# Designing a minibinder for thiazole synthase

The target is thiazole synthase from Actinomycetes, an enzyme of thiamine biosynthesis. The binder is a 65-residue miniprotein.

Target sequence: MEVAGLRDAWVRLGDTELTSRLLVGIEQYTSPSVIRQVLEATGSQVFITTVDPDNNRSSLLLSDLADEIPIEQYLWIGTTSFARSAESAWKTVNILHDAYGITVFKLDVRGRTNEPDNRATVEVAAQLREQGWEVMPFILPDLATAKELAALGCSALRVMSAPVASGHGIPDPGPIRQIIDTVDIPVVVEGGLGSARHATLAMELGAAAVLVNTALVKAREPMLMAQAMKHAVEAGRLSYLAGAMPGDEIPY

Starting binder sequence: MSRALKEIFYLLADVKIIFANDPEAYERFYERVQELIENLEDLSDEELEKVIKKIQEAREEVQEQ

The two are predicted to dock like this:
């Protein structure tokens, strides 16, 4: 018996419908073979790539990756994860578009504390939408910002649960749940998801997907963690569809 | 598309990344390879492998300037 709502598409990006609810970043890996294994183990439908617009970091080039990875089989998404300003993010977008023809973006505009700059993110998201390009912006959980980005026609929202790379999970689920319950576009929970249980909790909140990066990179066995995250997302989705018992009700 | 053609496509895209902040370097690269890449569909696999090597050489030469 197939479970309704488990494997349905949660977002359409370009001509691709995404059914995988686990998104992974690959920019921290240096080995194409490891990247291929991560993409396969997580069941990724997307290939997320970036460039440092100021040439401060080495990047794996497509020609290096293509020997190991059938990258043409994935939806290509450009990320601005190295950007520390709206100007830098917009420059990154245009480089990726010019070089690779990318029109689907995982938008990050981070300040000096490595946290999303919500105001700058809205500015760049508006620029992307003016081009007719699809965008999934990353924000601190602020309801007014989330509504503004949904009104711009963003394809999904990525909402920070804990500081990036912290492993703290979801210390404050309330604002994330409020955004999920309020906006009509999919919400992806991202940031600080350090273990499988954090992905399950995010899905139980009603997130459409999670994005995981550091937890895979820093796991002793990244392929086992990738499988764990894939299972955790499915478990959380099933728990959510089942209508899990509210945790704050008195059972009497 | 053949493996050699895919490699050429990726090498050309990579050059746009490498020289993203140096349009003069990109123009010098393009001038070296423009004729090589005009009719790739007509080339044999052996000829395409030679084009790959020449693109790599052109990139390295411009990077050293």
């Amino acid at each position: 018996m197939e479970v309704a709502g488990l494997r349905d598409a949660w977002v359409r990006l370009g001509d691709t419908e995404l059914t995988s609810r686990l998104l992974v970043g690959i920019e921290q890996y240096t080995s194409p073979s490891v990247i291929r294994q991560v993409l396969e183990a997580t069941g990724s439908q997307v290939f997320i790539t970036t460039v440092d617009p100021d040439n401060n970091r080495s990047s794996l080039l497509l020609s290096d990756l293509a020997d190991e990875i059938p990258i043409e089989q994935y939806l290509w998404i450009g990320t601005t994860s190295f950007a520390r300003s709206a100007e830098s993010a917009w420059k990154t977008v245009n480089i990726l578009h010019d070089a690779y023809g990318i029109t689907v973006f995982k938008l990050d505009v981070r300040g000096r504390t490595n946290e999303p700059d919500n105001r700058a993110t809205v500015e760049v998201a508006a620029q992307l939408r003016e081009q007719g390009w699809e965008v999934m912006p990353f924000i601190l959980p602020d309801l007014a910002t989330a509504k503004e980005l949904a009104a711009l026609g963003c394809s999904a929202l990525r909402v920070m649960s804990a500081p990036v790379a912290s492993g703290h999970g979801i210390p404050d689920p309330g604002p994330i749940r409020q955004i999920i319950d309020t906006v009509d576009i999919p919400v992806v929970v991202e940031g600080g998801l350090g273990s499988a249980r954090h992905a399950t909790l995010a899905m139980e909140l009603g997130a459409a997907a999670v994005l995981v990066n550091t937890a895979l990179v820093k796991a002793r066995e990244p392929m086992l963690m990738a499988q764990a995250m894939k299972h955790a997302v499915e478990a959380g989705r099933l728990s959510y569809l089942a209508g899990a018992m509210p945790g704050d009700e008195i059972p009497y | 598309m053949s493996r050699a053609l895919k490699e050429i496509f990726y090498l050309l895209a990579d050059v746009k990344i490498i020289f993203a902040n140096d349009p003069e370097a990109y123009e010098r690269f393009y001038e070296r390879v423009q004729e090589l890449i005009e009719n790739l569909e007509d080339l044999s696999d052996e000829e395409l492998e030679k084009v790959i090597k020449k693109i790599q050489e052109a990139r390295e030469e411009v990077q050293e300037q």

The site on the target combines helical residues (including L62, S63, A66, D67, I71, E72, K91, I95, A99 and Y100), the strand residue W76, and the loop residues V51, P53 and L61. The binder meets it with its first helix and the following loop.

All structures and outcomes here are model predictions, untested by experiment. Each candidate is made from, and compared with, the baseline, meaning the best design so far. Mutations always refer to the binder.

## Candidate 1: D14A

D14A scores far below the baseline. In the starting design, D14 on the binder's first helix rests against target L61 and hydrogen bonds to the backbone of L62 and S63, as well as to the S63 side chain. Alanine's methyl group cannot form such bonds, and the model finds no reliable placement for the binder.

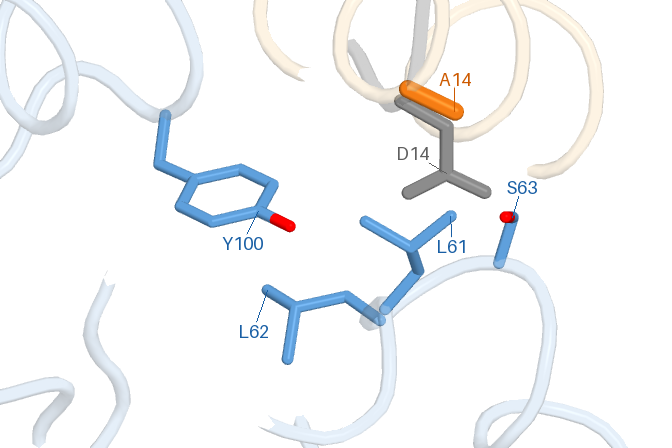
D14A is shown near target L61, L62, S63 and Y100, with the old side chain gray, the new one orange and target residues blue. Dashes in these pictures mark polar contacts in a single prediction; the text goes by what most predictions agree on, which may be fewer bonds.

## Candidate 2: D14Y

D14Y is strongly disfavored by the calculation, and the binding mode is again uncertain. Tyrosine can hydrogen bond, but its hydroxyl sits beyond a large ring, probably too far out to replace the short aspartate beside target L62 and S63.

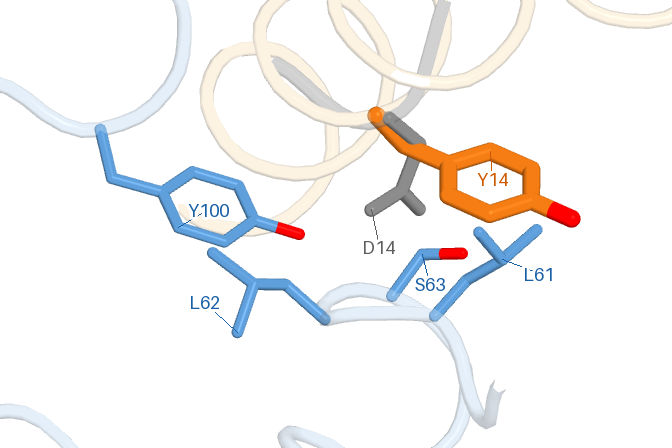
D14Y is laid onto the baseline pose, near target L61, L62, S63 and Y100.

## Candidate 3: A13F and I17M

Together, A13F and I17M make predicted binding much weaker. Both lie in the first helix. Where A13 touches only target Y100, F13 also reaches L62 and W76. I17 contacts target V51, A99 and Y100, while M17 loses A99. Elsewhere, binder Y10 gains a hydrogen bond to target E72, and binder N21 loses its bond to K91.

Flexible methionine may fill the site less well than branched isoleucine, or the ring may shift the helix. The pair does not tell us which mutation is responsible.

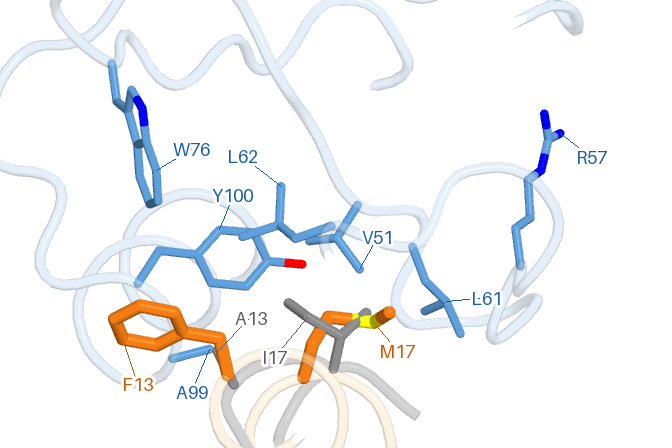
A13F and I17M are shown with target V51, L62, W76, A99 and Y100.

## Candidate 4: D14N

D14N is far inferior by the score. Asparagine is nearly the size of aspartate, yet the model can no longer settle on a pose. The mutation removes the charge and replaces an accepting oxygen with a donating NH2 group. This suggests that target L62 and S63 need the carboxylate itself, a good partner for backbone NH groups and a serine hydroxyl.

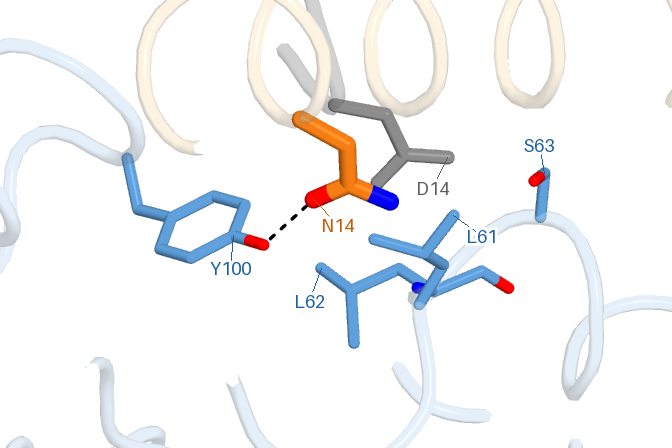
D14N is shown beside target L61, L62, S63 and Y100.

## Candidate 5: E7D and D14R

The calculation strongly disfavors E7D with D14R, leaving the binder's position unresolved. E7, in the first helix, has no persistent target contact in the baseline, and aspartate keeps its charge. Arginine puts a long, positive donor where D14 bonds to target L62 and S63. The earlier candidates make D14R the likelier cause, although it is not tested alone.

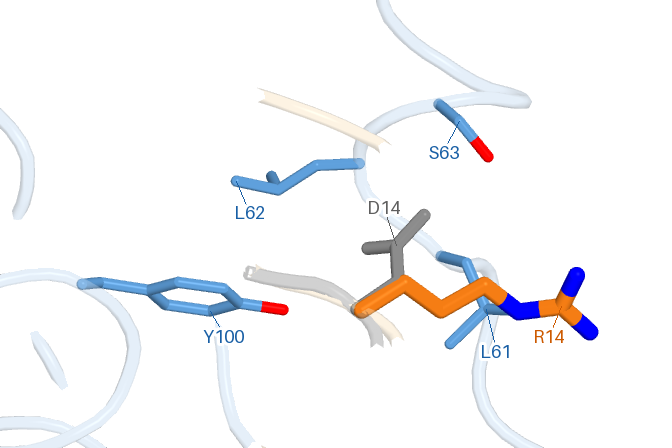
D14R is overlaid on the baseline pose beside target L61, L62, S63 and Y100.

## Candidate 6: I18F

With I18F, predicted binding is weaker. I18, near the end of the first helix, makes a hydrophobic contact with target L61, whereas F18 keeps no lasting contact with the target. The rigid ring seems to suit this loop less well than a compact, branched side chain.

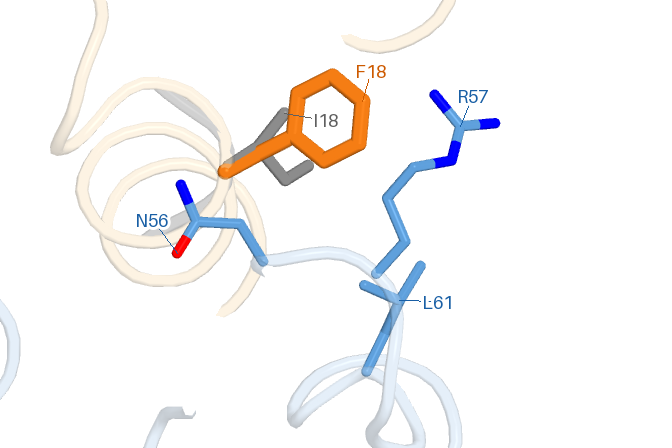
I18F is shown with target N56, R57 and L61.

## Candidate 7: F9M and A13W

F9M with A13W scores above the baseline. Position 9, in the first helix, has no sustained target contact before or after. W13 retains alanine's contact with target Y100 and extends to W76, while binder D14 gains a hydrogen bond to Y100.

The broad indole ring plausibly fills space beside these target aromatics, though a contribution from F9M cannot be excluded. F13 also reaches W76 in candidate 3, so that contact alone does not guarantee a gain. Both mutations enter the baseline.

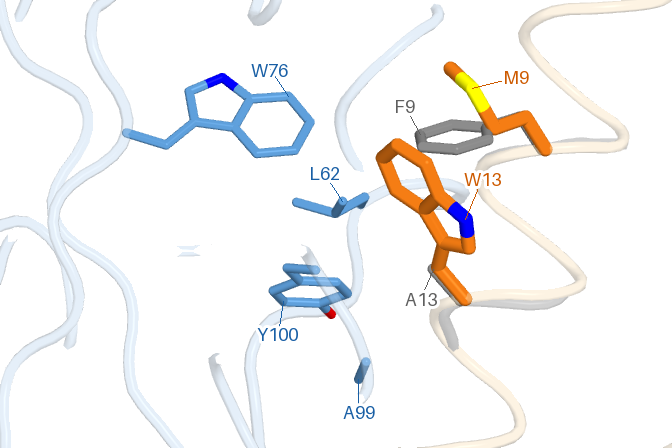
A13W and F9M are shown with target L62, W76, A99 and Y100.

## Candidate 8: L11F and N21S

The combination of L11F and N21S falls far below the new baseline in score. L11, in the first helix, lies against target S63, a contact that F11 does not hold. In the binder's loop, N21 hydrogen bonds to target K91 and the P53 backbone, but the shorter S21 only grazes P53. Binder Y10 also loses contact with S63.

An unfavorable approach between binder E7 and target D67 disappears, evidently without making up for these losses. Either mutation, or both, could account for the drop.

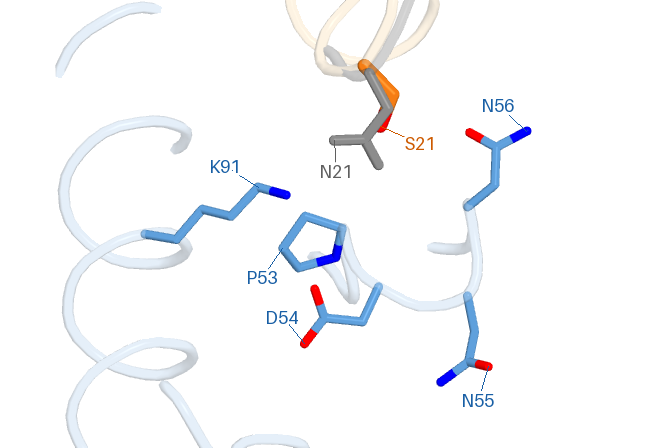
N21S is shown near target P53, D54, N55, N56 and K91.

## Candidate 9: D14N

On the baseline containing M9 and W13, D14N again gives much weaker predicted binding and no dependable pose. Here D14 touches target L61 and L62 and hydrogen bonds to Y100, besides its original bonds to L62 and S63. The neighboring tryptophan apparently cannot compensate for losing the carboxylate.

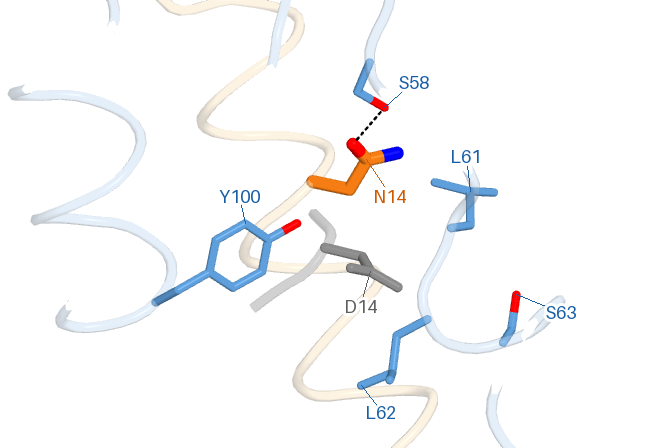
D14N is shown among target S58, L61, L62, S63 and Y100.

## Candidate 10: D14P

D14P is heavily disfavored by the calculation, which cannot place the binder with confidence. Proline offers no side-chain hydrogen bonds to target L62, S63 or Y100. It also lacks a backbone NH and may distort the binder's helix.

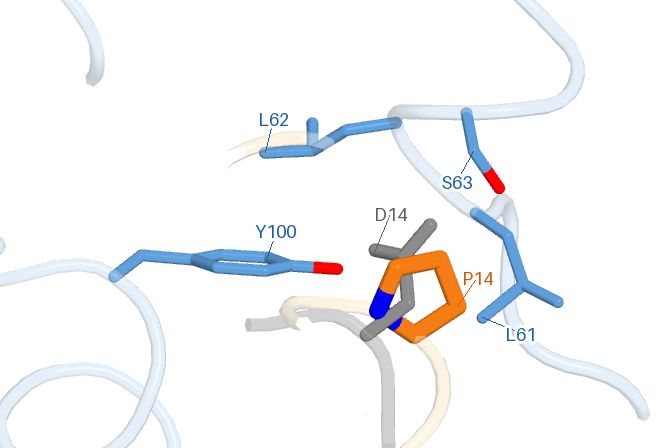
D14P is superposed on the baseline pose near target L61, L62, S63 and Y100.

## Candidate 11: K16R

K16R scores far below the baseline. The mutation keeps a positive charge on the first helix, and both lysine and arginine lean against target A99. The contacts do not explain this result, but it shows that a conservative substitution can still be costly.

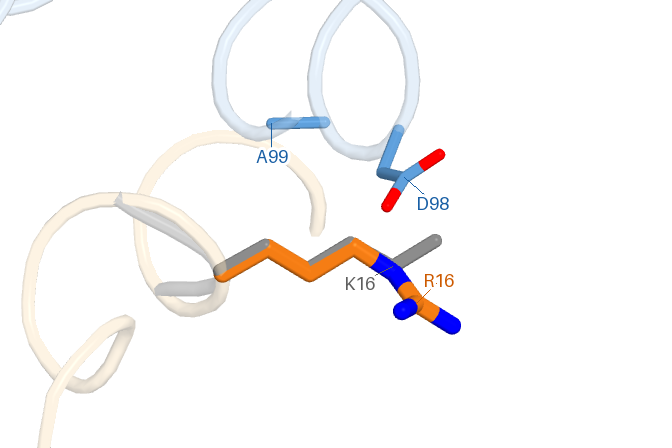
K16R is shown next to target D98 and A99.

## Candidate 12: E7Q

E7Q is favored by the calculation. In the current baseline, E7 places its negative charge near target D67. Glutamine has a similar shape without the charge, and it nestles against target S63 and hydrogen bonds to that residue's backbone. Binder I17 also gains contact with target I95.

Relief of repulsion is a likely reason for the gain, perhaps helped by the new contacts. E7Q is carried forward.

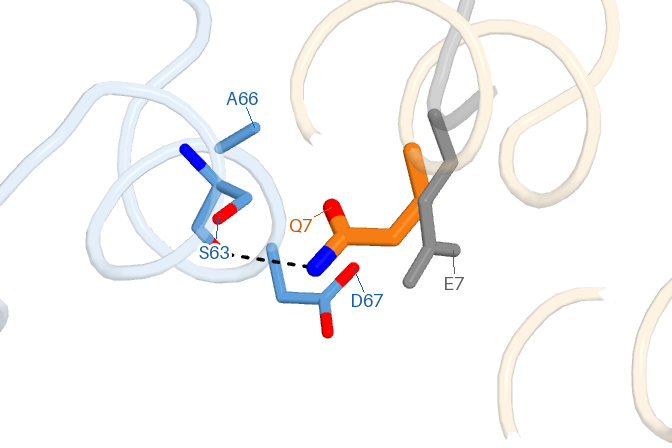
E7Q is shown with target S63, A66 and D67.

## Candidate 13: D14Y and N21H

Predicted binding is far weaker with D14Y and N21H, and no trustworthy pose emerges. The pair replaces D14, bonded to target L62, S63 and Y100, and N21, bonded to P53 and K91. D14Y alone causes a large drop in candidate 2, so we learn little about histidine here.

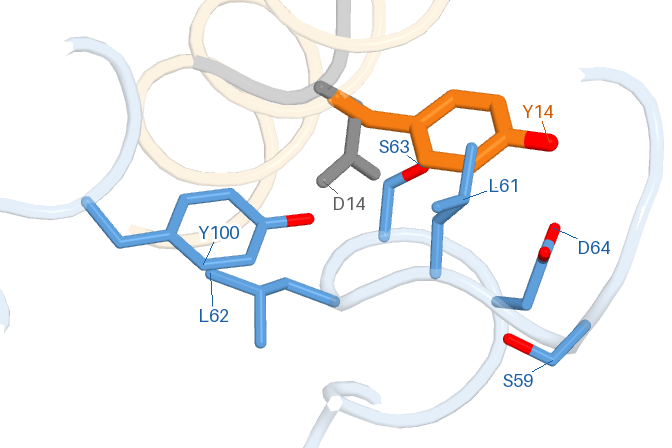
D14Y is laid onto the baseline pose near target L61, L62, S63, D64 and Y100.

## Candidate 14: I18V

I18V scores about level with the baseline. The shorter valine only brushes target N56 and L61, and binder I17 loses its contact with I95. Taken with I18F, this suggests that position 18 tolerates a smaller branched residue better than a large ring. The baseline keeps I18.

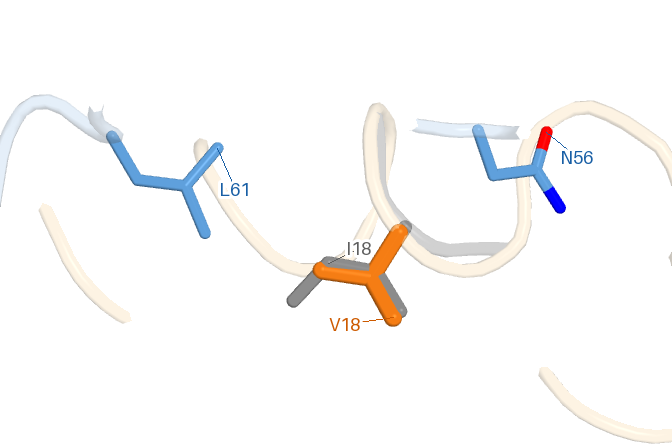
I18V is shown beside target N56 and L61.

## Candidate 15: D14V

D14V is markedly inferior by the score, with no well-defined binding mode. Valine is compact but nonpolar, so it would leave target L62, S63 and Y100 without the hydrogen bonds that aspartate supplies.

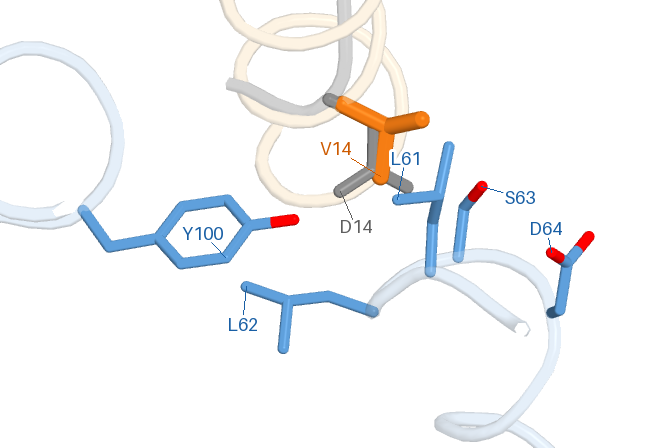
D14V is overlaid on the baseline pose near target L61, L62, S63, D64 and Y100.

## Candidate 16: Q7S and D14Y

Q7S with D14Y is strongly disfavored, and the predicted arrangement is unreliable. Serine shortens the side chain that reaches target S63, while tyrosine again removes the carboxylate bonded to L62, S63 and Y100. D14Y is probably enough to explain the loss, leaving the effect of Q7S unknown.

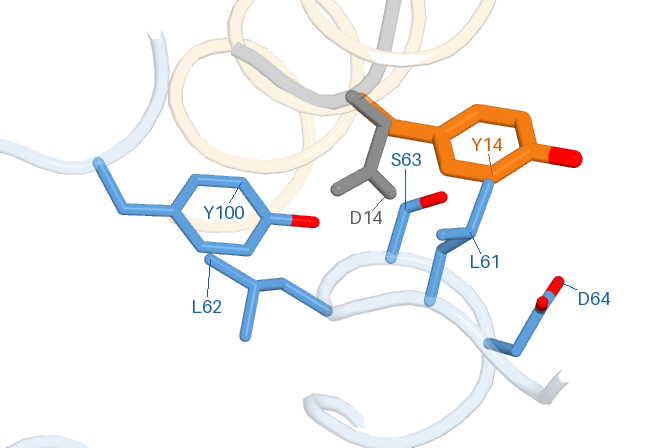
D14Y is superposed on the baseline pose beside target L61, L62, S63, D64 and Y100.

## Candidate 17: Q7Y and I18V

Q7Y with I18V leaves predicted binding essentially unchanged. Y7 stays against target S63 but lacks glutamine's backbone hydrogen bond, and V18 makes only marginal contact with L61. Binder Y10 gains a hydrogen bond to target E72, while binder I17 loses contact with I95.

Since I18V alone changes little, tyrosine seems acceptable at position 7. Avoiding negative charge there may therefore matter more than the particular hydrogen bond. Neither mutation is kept.

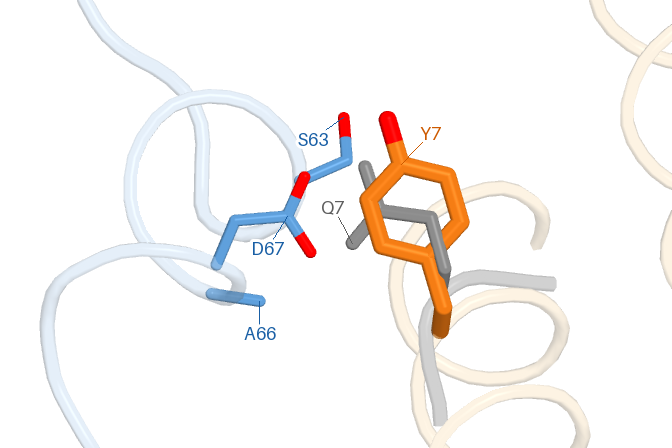
Q7Y is shown with target S63, A66 and D67.

## The resulting design

The best design is candidate 12, which carries E7Q, F9M and A13W. It scores far above the starting binder, and its interface is predicted with confidence.

Final binder sequence: MSRALKQIMYLLWDVKIIFANDPEAYERFYERVQELIENLEDLSDEELEKVIKKIQEAREEVQEQ

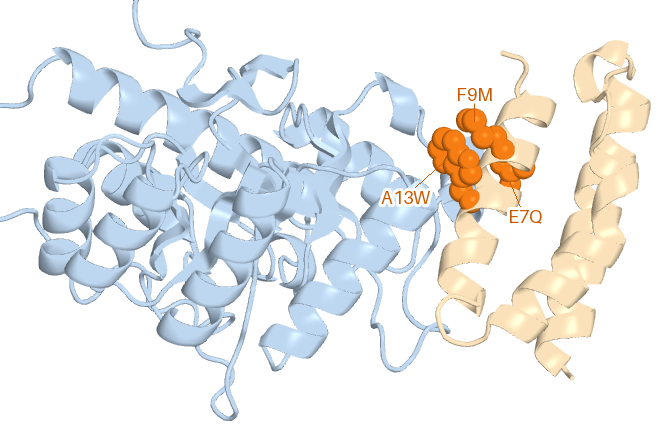
The whole final complex is shown with the target pale blue, the binder pale orange and the side chains that differ from the start as orange spheres.

## What this target wants from a binder

Above all, the predictions favor aspartate at binder position 14, hydrogen bonded to target L62, S63 and Y100. Every candidate that replaces it scores far lower, even with asparagine.

Around this anchor, the modelled interface is largely hydrophobic. Binder Y10 covers target L62, S63, A66, I71 and W76, and binder I17 meets V51, L61, I95, A99 and Y100. The predictions favor tryptophan at position 13 against target W76 and Y100, as tested alongside M9. Position 18 accepts isoleucine or valine near target L61.

Toward the edges, the calculation prefers a neutral residue at position 7, near the acidic target D67, and lysine at position 16. Binder R3 and K6 form modelled salt bridges with target D67 and E72, although neither is varied here. Binder L11, against target S63, and N21, bonded to P53 and K91, look worth keeping, on the evidence of their joint replacement.

The predictions argue against negative charge at position 7, arginine at 16, phenylalanine at 18, the pairings of A13F with I17M and L11F with N21S, and especially the loss of D14.